Binding a YopX domain protein from Maenadvirus

A phenylalanine on a loop, directly after four acidic residues in a row, marks this site on a YopX protein domain-containing protein from Maenadvirus. Its designed partner is a helical minibinder of 72 residues. All structures and outcomes here are computed predictions, and none comes from an assay.

Target sequence: MNFTEMTKKLFAGELVRRVDWKVDYHLELGQGGAVVDEDDFPYTFNKYDYEADWELYQPAVDDNEAGTLLSYITLDGDKKFCRVVSNDDSNCYIIVDVTDWSVYSQHVEKKDLDTFLGAYNLKREKKTEDK

Starting binder: SLRMRDLADQTEAERRTIEQGVRELIREKNGDVGMEDVQDLALKLLAQMGFAVTKSSRRQFKQLAQQVIAQQ

Here is the predicted structure of the unmutated complex.
Amino acid sequence: MNFTEMTKKLFAGELVRRVDWKVDYHLELGQGGAVVDEDDFPYTFNKYDYEADWELYQPAVDDNEAGTLLSYITLDGDKKFCRVVSNDDSNCYIIVDVTDWSVYSQHVEKKDLDTFLGAYNLKREKKTEDK
Amino acid sequence: SLRMRDLADQTEAERRTIEQGVRELIREKNGDVGMEDVQDLALKLLAQMGFAVTKSSRRQFKQLAQQVIAQQ
Repeated sequence: MNFTEMTKKLFAGELVRRVDWKVDYHLELGQGGAVVDEDDFPYTFNKYDYEADWELYQPAVDDNEAGTLLSYITLDGDKKFCRVVSNDDSNCYIIVDVTDWSVYSQHVEKKDLDTFLGAYNLKREKKTEDK
Repeated sequence: SLRMRDLADQTEAERRTIEQGVRELIREKNGDVGMEDVQDLALKLLAQMGFAVTKSSRRQFKQLAQQVIAQQ
């Protein structure tokens, strides 16, 4: 949708984002009708926003990633592994290093998992269904 | 290394590292930095520095970045 159509959705209370944003990022109405991002941080439209293609933001589908094996490459070039663990109380994930069972991250919201994996350069490994 | 630190507990040296990261982003984007670019940097840099990546830490990072962008 164009900018004008997007603002109608946004001010109706819908979540919106630009189609061309490579980062998982969206806008919403904050308290007092201010335009804010997902962190409640004020957003000011720039010149590119007026010409951009916009879409409704769809929160990440709640897929059960618990038990997913992740890998990363250390600065020394070694491949190491983490595992996604569900935190039942907070509807989030904990990322645990499988080598020493240390906590790699204590709190990853389920909607943020893909962004977190990209930011930490973590790769999903092929699932091992019997493990 | 078992826990990610709160960004509020940053040292002065760590704050300068964050500010330098934002200046590099501004340079890479030739001054044309959007808040989505700042959020992308926050996700990568806070993680690299051992800070927790949370709503609160992303907001604090954006506040620091906005100050740097406003200066130049």

The binder's second helix lies along the target's Trp21, Val23 and Tyr25, while its third faces Asp37, Asp39 and Phe41. Each candidate edits the working design, the best binder so far, and is compared with it.

Does L2I+Q39H at least match the starting binder? Yes, it is predicted to surpass it. On the second helix, the binder's Gln39 lay against target Tyr25 and hydrogen-bonded to the backbone of target Asp24. Histidine gives up that bond but packs against both Tyr25 and Glu38, where a flat polar ring may fit well. The binder's loop residue 2 leaves target Ser102 and only grazes Trp101. Neither edit can be credited alone, and both enter the working design.

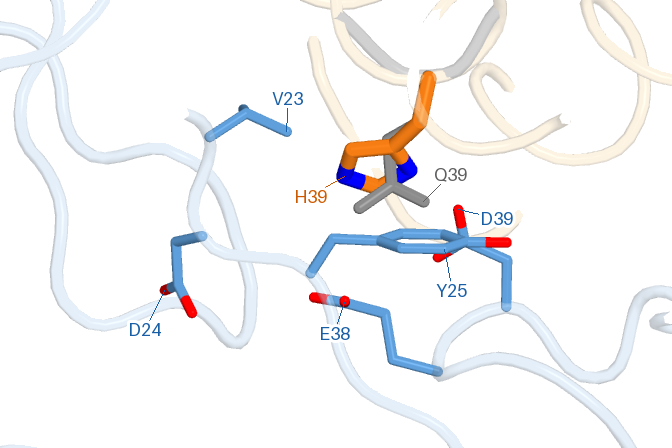
Q39H near target Asp24, Tyr25 and Glu38, with the old side chain gray, the new one orange and target residues blue. These views use one predicted model apiece and draw its polar contacts as dashes; the text goes by what most predictions agree on, which may be fewer bonds.

What happens to predicted affinity when H39R+K44E is introduced? It falls sharply. The binder's Arg39 keeps target Tyr25 and forms a salt bridge with Glu38, while its Glu44, on the same helix, stays against target Gln106 and adds a backbone hydrogen bond. However, the binder's Met35 and Glu36 both lose Tyr25, and its Asp40 leaves target Val23 for Lys22 and Tyr25. The new polar bonds apparently cannot repay the lost packing.

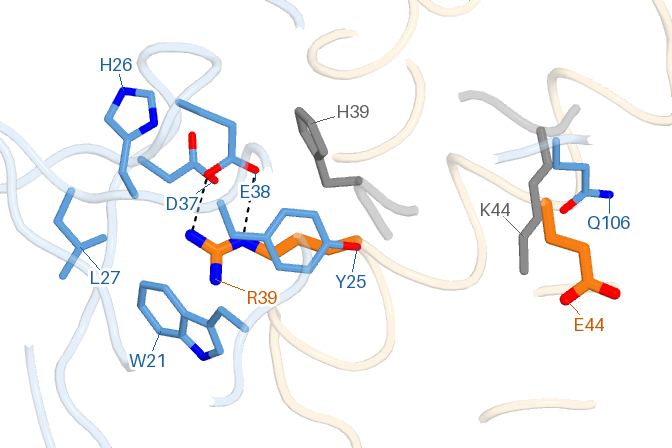
H39R+K44E with target Tyr25, Glu38 and Gln106.

Is K44H+K62M predicted to be the better binder? No, it is predicted to be far worse. The binder's Lys44 rested against target Gln106, and its Lys62, on the third helix, paired with target Asp37 and Asp39 while lying against Phe41. Methionine has a similar greasy stem but no charge for the aspartates. The candidate has no reliable modelled placement, so its new contacts are unknown.

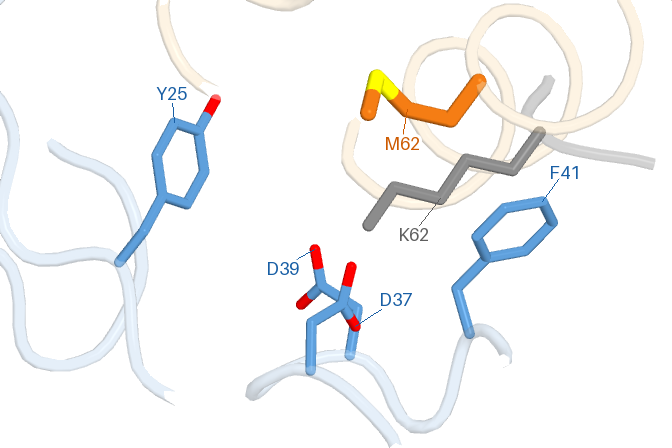
K62M with target Asp37, Asp39 and Phe41.

Does E36R+L43D enhance modelled binding? No, it reduces it. On the second helix, the binder's Arg36 keeps the packing that glutamate had against target Trp21 and Tyr25, and adds a salt bridge to Glu38. Binder residue 43 moves from target Asn87 to Ile94, a poor partner for a charge. Despite new polar bonds nearby, the binder's Met35 loses target Tyr25 and Tyr43, and its Asp40 loses Val23, which may explain the decline.

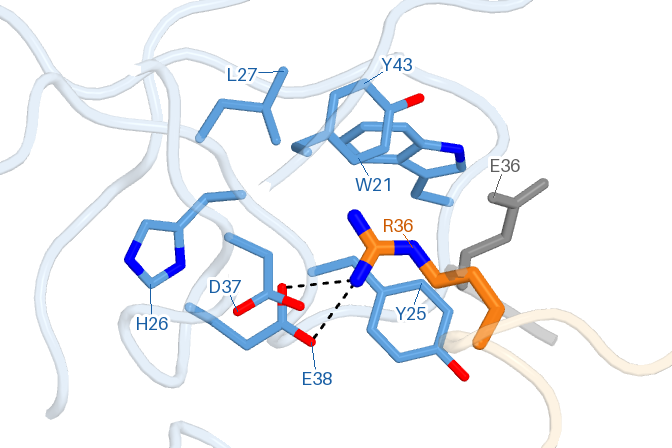
E36R with target Trp21, Tyr25 and Glu38.

Is A47Y+K62A a predicted gain, a loss or neutral? A large loss. The binder's small Ala47, on the second helix, sat against target Ile94, where tyrosine might be crowded. Alanine at binder position 62 removes both the charge and the reach of lysine. Either could matter, and the complex is too uncertain to show which.

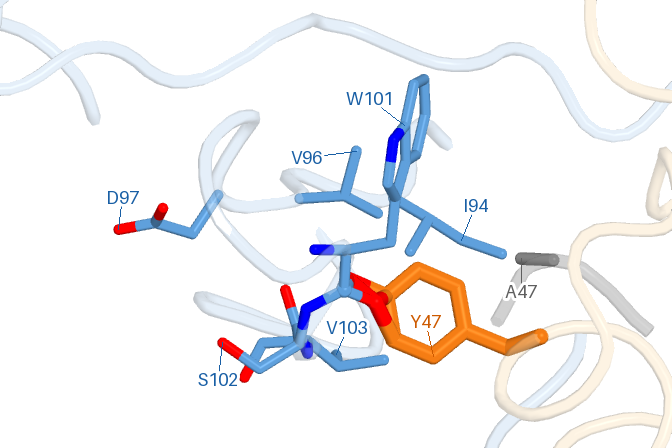
A47Y with target Ile94, Val96 and Trp101.

Does A47G+K62S keep up with the working design? No, it is predicted to fall far short, again without a dependable arrangement of the two chains. Glycine cannot crowd target Ile94, though it can loosen a helix. Serine is too short and neutral to replace the binder's Lys62 between the target aspartates. Large and small residues at 47 now fare alike, which turns suspicion toward the missing lysine.

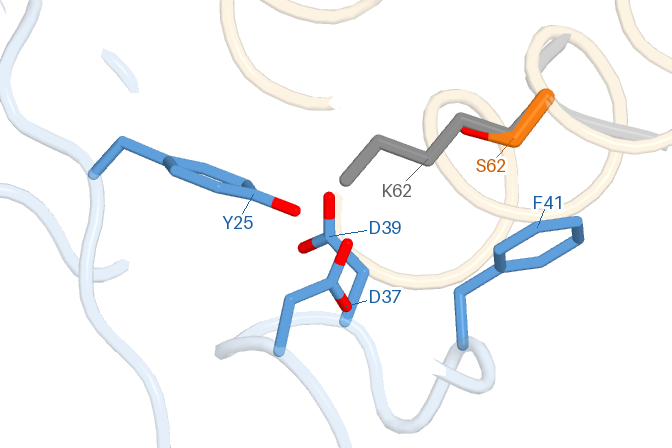
K62S with target Asp37, Asp39 and Phe41.

How does computed affinity respond to E36R+K62Q? It drops steeply, and the binder's position cannot be trusted. Arginine at binder position 36 earlier still allowed a defined complex beside target Trp21 and Tyr25, so K62Q is the likelier cause. Glutamine is long and can donate hydrogen bonds, but the acidic pair seems to need a positive charge.

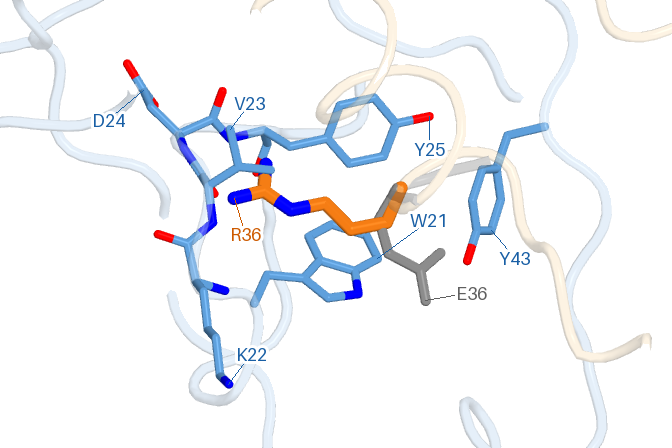
E36R with target Trp21, Val23 and Tyr25.

Is A47Q+K62Y expected to bind better? No, much worse, with no credible binding geometry. Glutamine brings a polar group to the spot that faced target Ile94. Tyrosine could in principle stack on target Phe41, but cannot form salt bridges to Asp37 and Asp39. No candidate changes the binder's Lys62 alone, yet its removal is the common thread in these collapses.

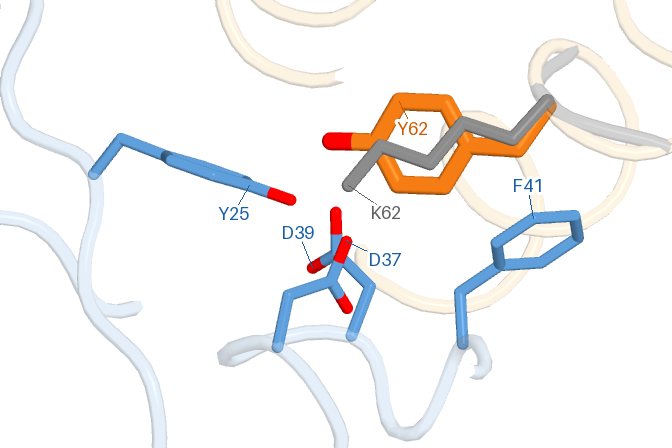
K62Y with target Asp37, Asp39 and Phe41.

Does R58H+Q63L strengthen predicted binding? No, it weakens it. On the third helix, the binder's Arg58 formed a salt bridge with target Asp39 and hydrogen bonds to Asn87 and the Asp88 backbone. Histidine, shorter and mostly neutral, retains only packing against Asp39, and the binder shifts. Its Leu63 touches target Phe41 as glutamine did, so the lost arginine bonds are the more plausible cost.

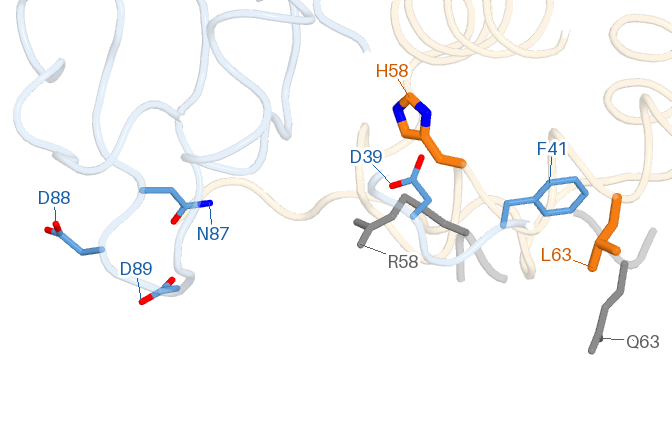
R58H+Q63L with target Asp39, Phe41, Asn87 and Asp88.

Does L43K+G50R count as a gain, a loss or neutral in the prediction? A gain. The binder's Leu43 lay against target Asn87, whereas lysine forms a salt bridge with Asp112. In the following binder loop, Gly50 had no lasting contact, and arginine reaches the backbone of target Ala119. The binder also resettles, bringing its Glu36 onto target Val23 and its Arg59 onto Phe41. Added positive charge plausibly suits this acidic target, though the new seating may matter too. Both edits join the working design.

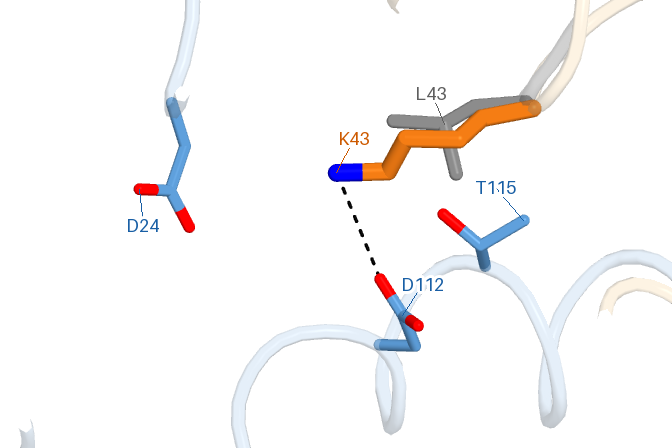
L43K with target Asp24, Asp112 and Thr115.

Is K43N+A47V at least as good as this new working design? Yes, it is predicted to match it, but without a gain the working design stays. The binder's Asn43 loses the bridge to target Asp112 and finds no stable partner. Its residue 47, which only brushed target Thr115 and Ala119, now packs against Gln106 as the binder shifts. Either the bridge is dispensable or new packing, including binder Arg59 on target Asp40, offsets it.

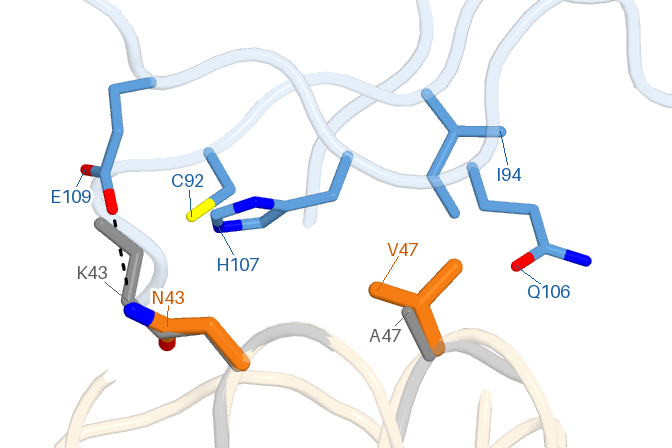
K43N+A47V with target Ile94, Gln106 and Glu109.

What does E36Y+K43R do to predicted affinity? It holds steady. The binder's Tyr36 keeps target Trp21, Val23 and Tyr25, trading glutamate's hydrogen bond to Trp21 for bonds to the Lys22 and Val23 backbone. Its Arg43 lies against Val23 instead of pairing with Asp112. The aromatic ring appears to suit this patch, but the binder shifts, its Met35 loses Tyr25 and its Arg59 loses target Phe41, so the effects may cancel.

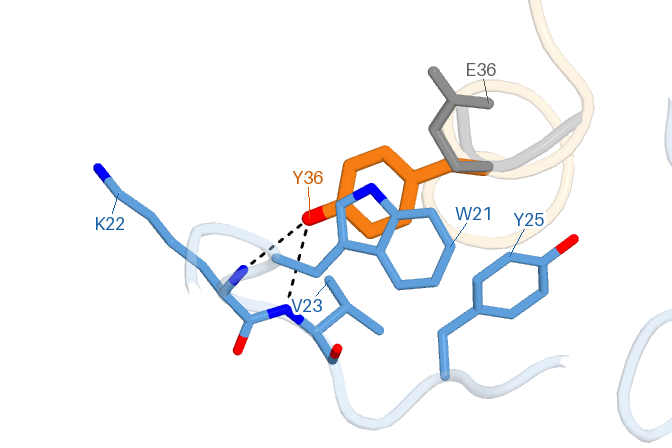
E36Y with target Trp21, Lys22, Val23 and Tyr25.

Does R58K+Q63E make a better binder in the model? No, a comparable one. In the working design, the binder's Arg58 pairs with target Asp39, Glu109 and Asp112. Lysine keeps only Asp39 as the binder shifts, while binder Glu63 still rests on target Phe41. Set beside the histidine candidate, this suggests that a positive charge next to Asp39 matters more than arginine's extra reach.

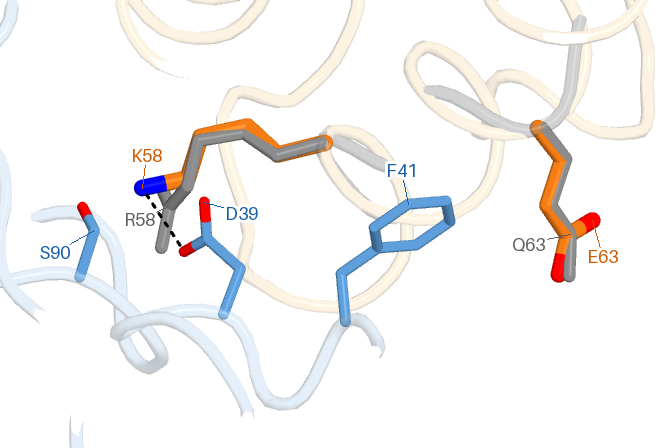
R58K+Q63E with target Asp39 and Phe41.

Is binding expected to improve with E36D+H39N? No, it is expected to weaken greatly. The binder's shorter Asp36 still touches target Trp21 and Tyr25 but loses Val23 and the hydrogen bond to Trp21. Its Asn39 keeps Tyr25 but loses target Glu38 and Asp39. The binder's Asp40 also leaves Val23, and its Lys29 comes near the like-charged target Lys22. A new bridge from binder Lys43 to target Asp24 apparently cannot make up for this thinner coverage.

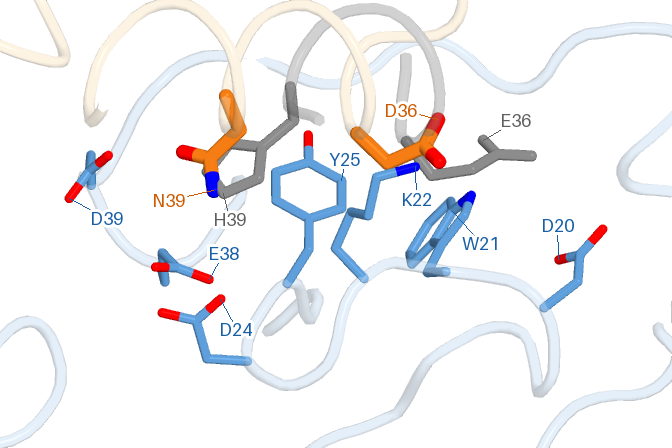
E36D+H39N with target Trp21, Tyr25, Glu38 and Asp39.

Is R59Q+Q66N a modelled gain, a loss or neutral? Neutral. On the third helix, the binder's Gln59 keeps arginine's hydrogen bond to the backbone of target Asp39, and packs against that residue instead of Phe41. The binder's shortened residue 66 now only skims Phe41. A backbone bond needs no charge, which may be why this arginine can be replaced.

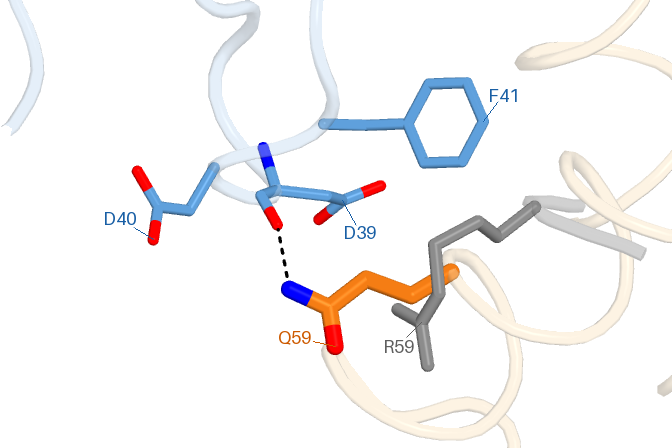
R59Q with target Asp39, Asp40 and Phe41.

Does A47L+R50E reach the standard of the working design? Yes, it is predicted to equal it. Where alanine made glancing contact, the binder's Leu47 nestles against target Thr115, Phe116, Ala119 and Tyr120. Its Glu50 loses the bond to the Ala119 backbone and just brushes Tyr120. The extra hydrophobic packing may balance that loss, or both changes may matter little.

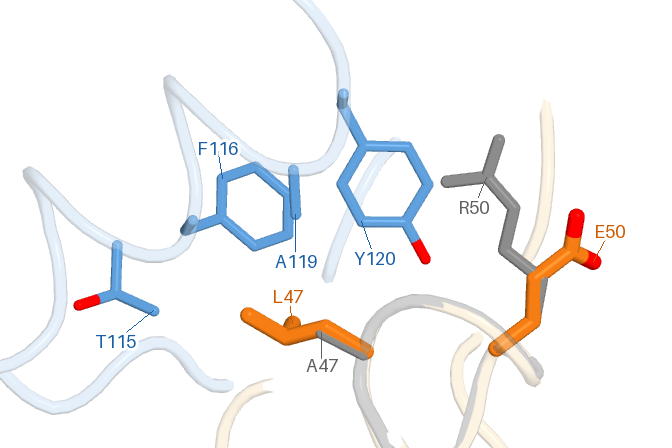
A47L+R50E with target Thr115, Phe116, Ala119 and Tyr120.

Where does predicted affinity go with D32V+R50G? It stays about level. In the loop before the second helix, the binder's Asp32 packed against and hydrogen-bonded to target Tyr48, which valine scarcely touches. Its Gly50 gives up the Ala119 bond and only grazes target Tyr120. With both bonds gone at no evident cost, these loop contacts look peripheral.

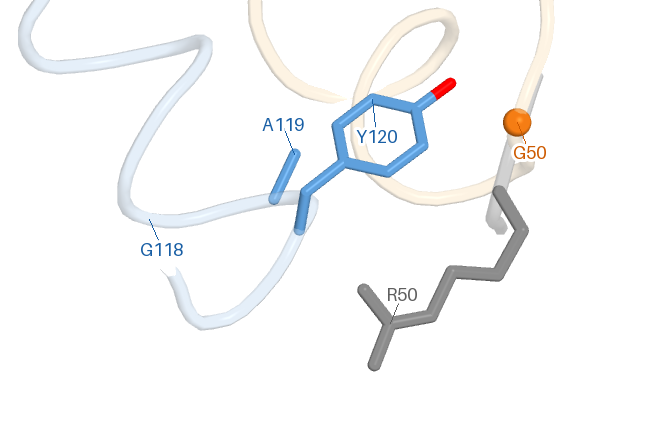
R50G with target Gly118, Ala119 and Tyr120.

Is M35W+R58N predicted to be the stronger binder? No, it is predicted to be far weaker. The binder's Trp35 touches the same target rings as methionine, Tyr25, Phe41 and Tyr43. Its Asn58 hydrogen-bonds to target Asp39 but forms none of arginine's salt bridges. The binder's Glu36 also loses target Val23, and its Arg59 loses Phe41. Lost charge fits the other results at 58, though tryptophan's bulk may contribute.

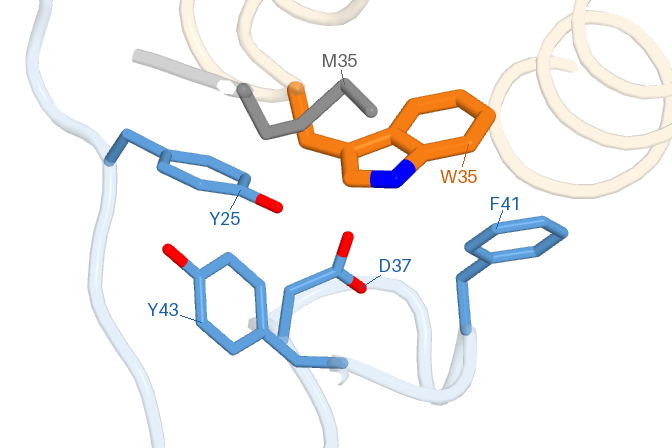
M35W with target Tyr25, Phe41 and Tyr43.

The best design overall carries L2I+Q39H+L43K+G50R. It is predicted to bind far better than the starting binder, with a confidently modelled interface.

Final binder: SIRMRDLADQTEAERRTIEQGVRELIREKNGDVGMEDVHDLAKKLLAQMRFAVTKSSRRQFKQLAQQVIAQQ

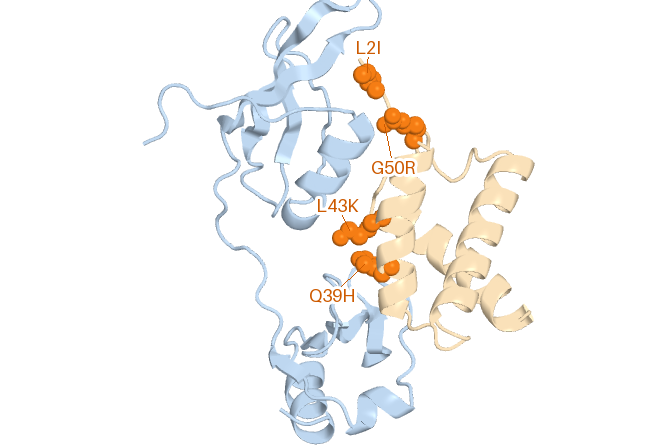
The final complex, with the target pale blue, the binder pale orange and side chains that differ from the start as orange spheres.

The predictions favor, above all, positive charge facing the target's acidic residues: lysine at binder position 62, spanning Asp37 and Asp39 beside Phe41, and arginine or lysine at 58. They also favor full coverage of target Trp21, Val23 and Tyr25 by the second helix, with glutamate or tyrosine at binder position 36, histidine at 39 and Asp40 resting on Val23. The binder's flexible Met35 serves the target's aromatic cluster of Tyr25, Phe41 and Tyr43.

Binder positions 32, 47, 50, 59, 63 and 66 appear more forgiving. Lys43 and Arg50 arrive together with a predicted gain, yet each can be replaced in some pairing without clear loss. The changes to avoid are neutral residues at binder positions 58 and 62, shortening 36 and 39 together, and new salt bridges that come at the expense of packing on target Val23 and Tyr25. Because every candidate pairs edits, these preferences remain inferences from the pattern of predictions.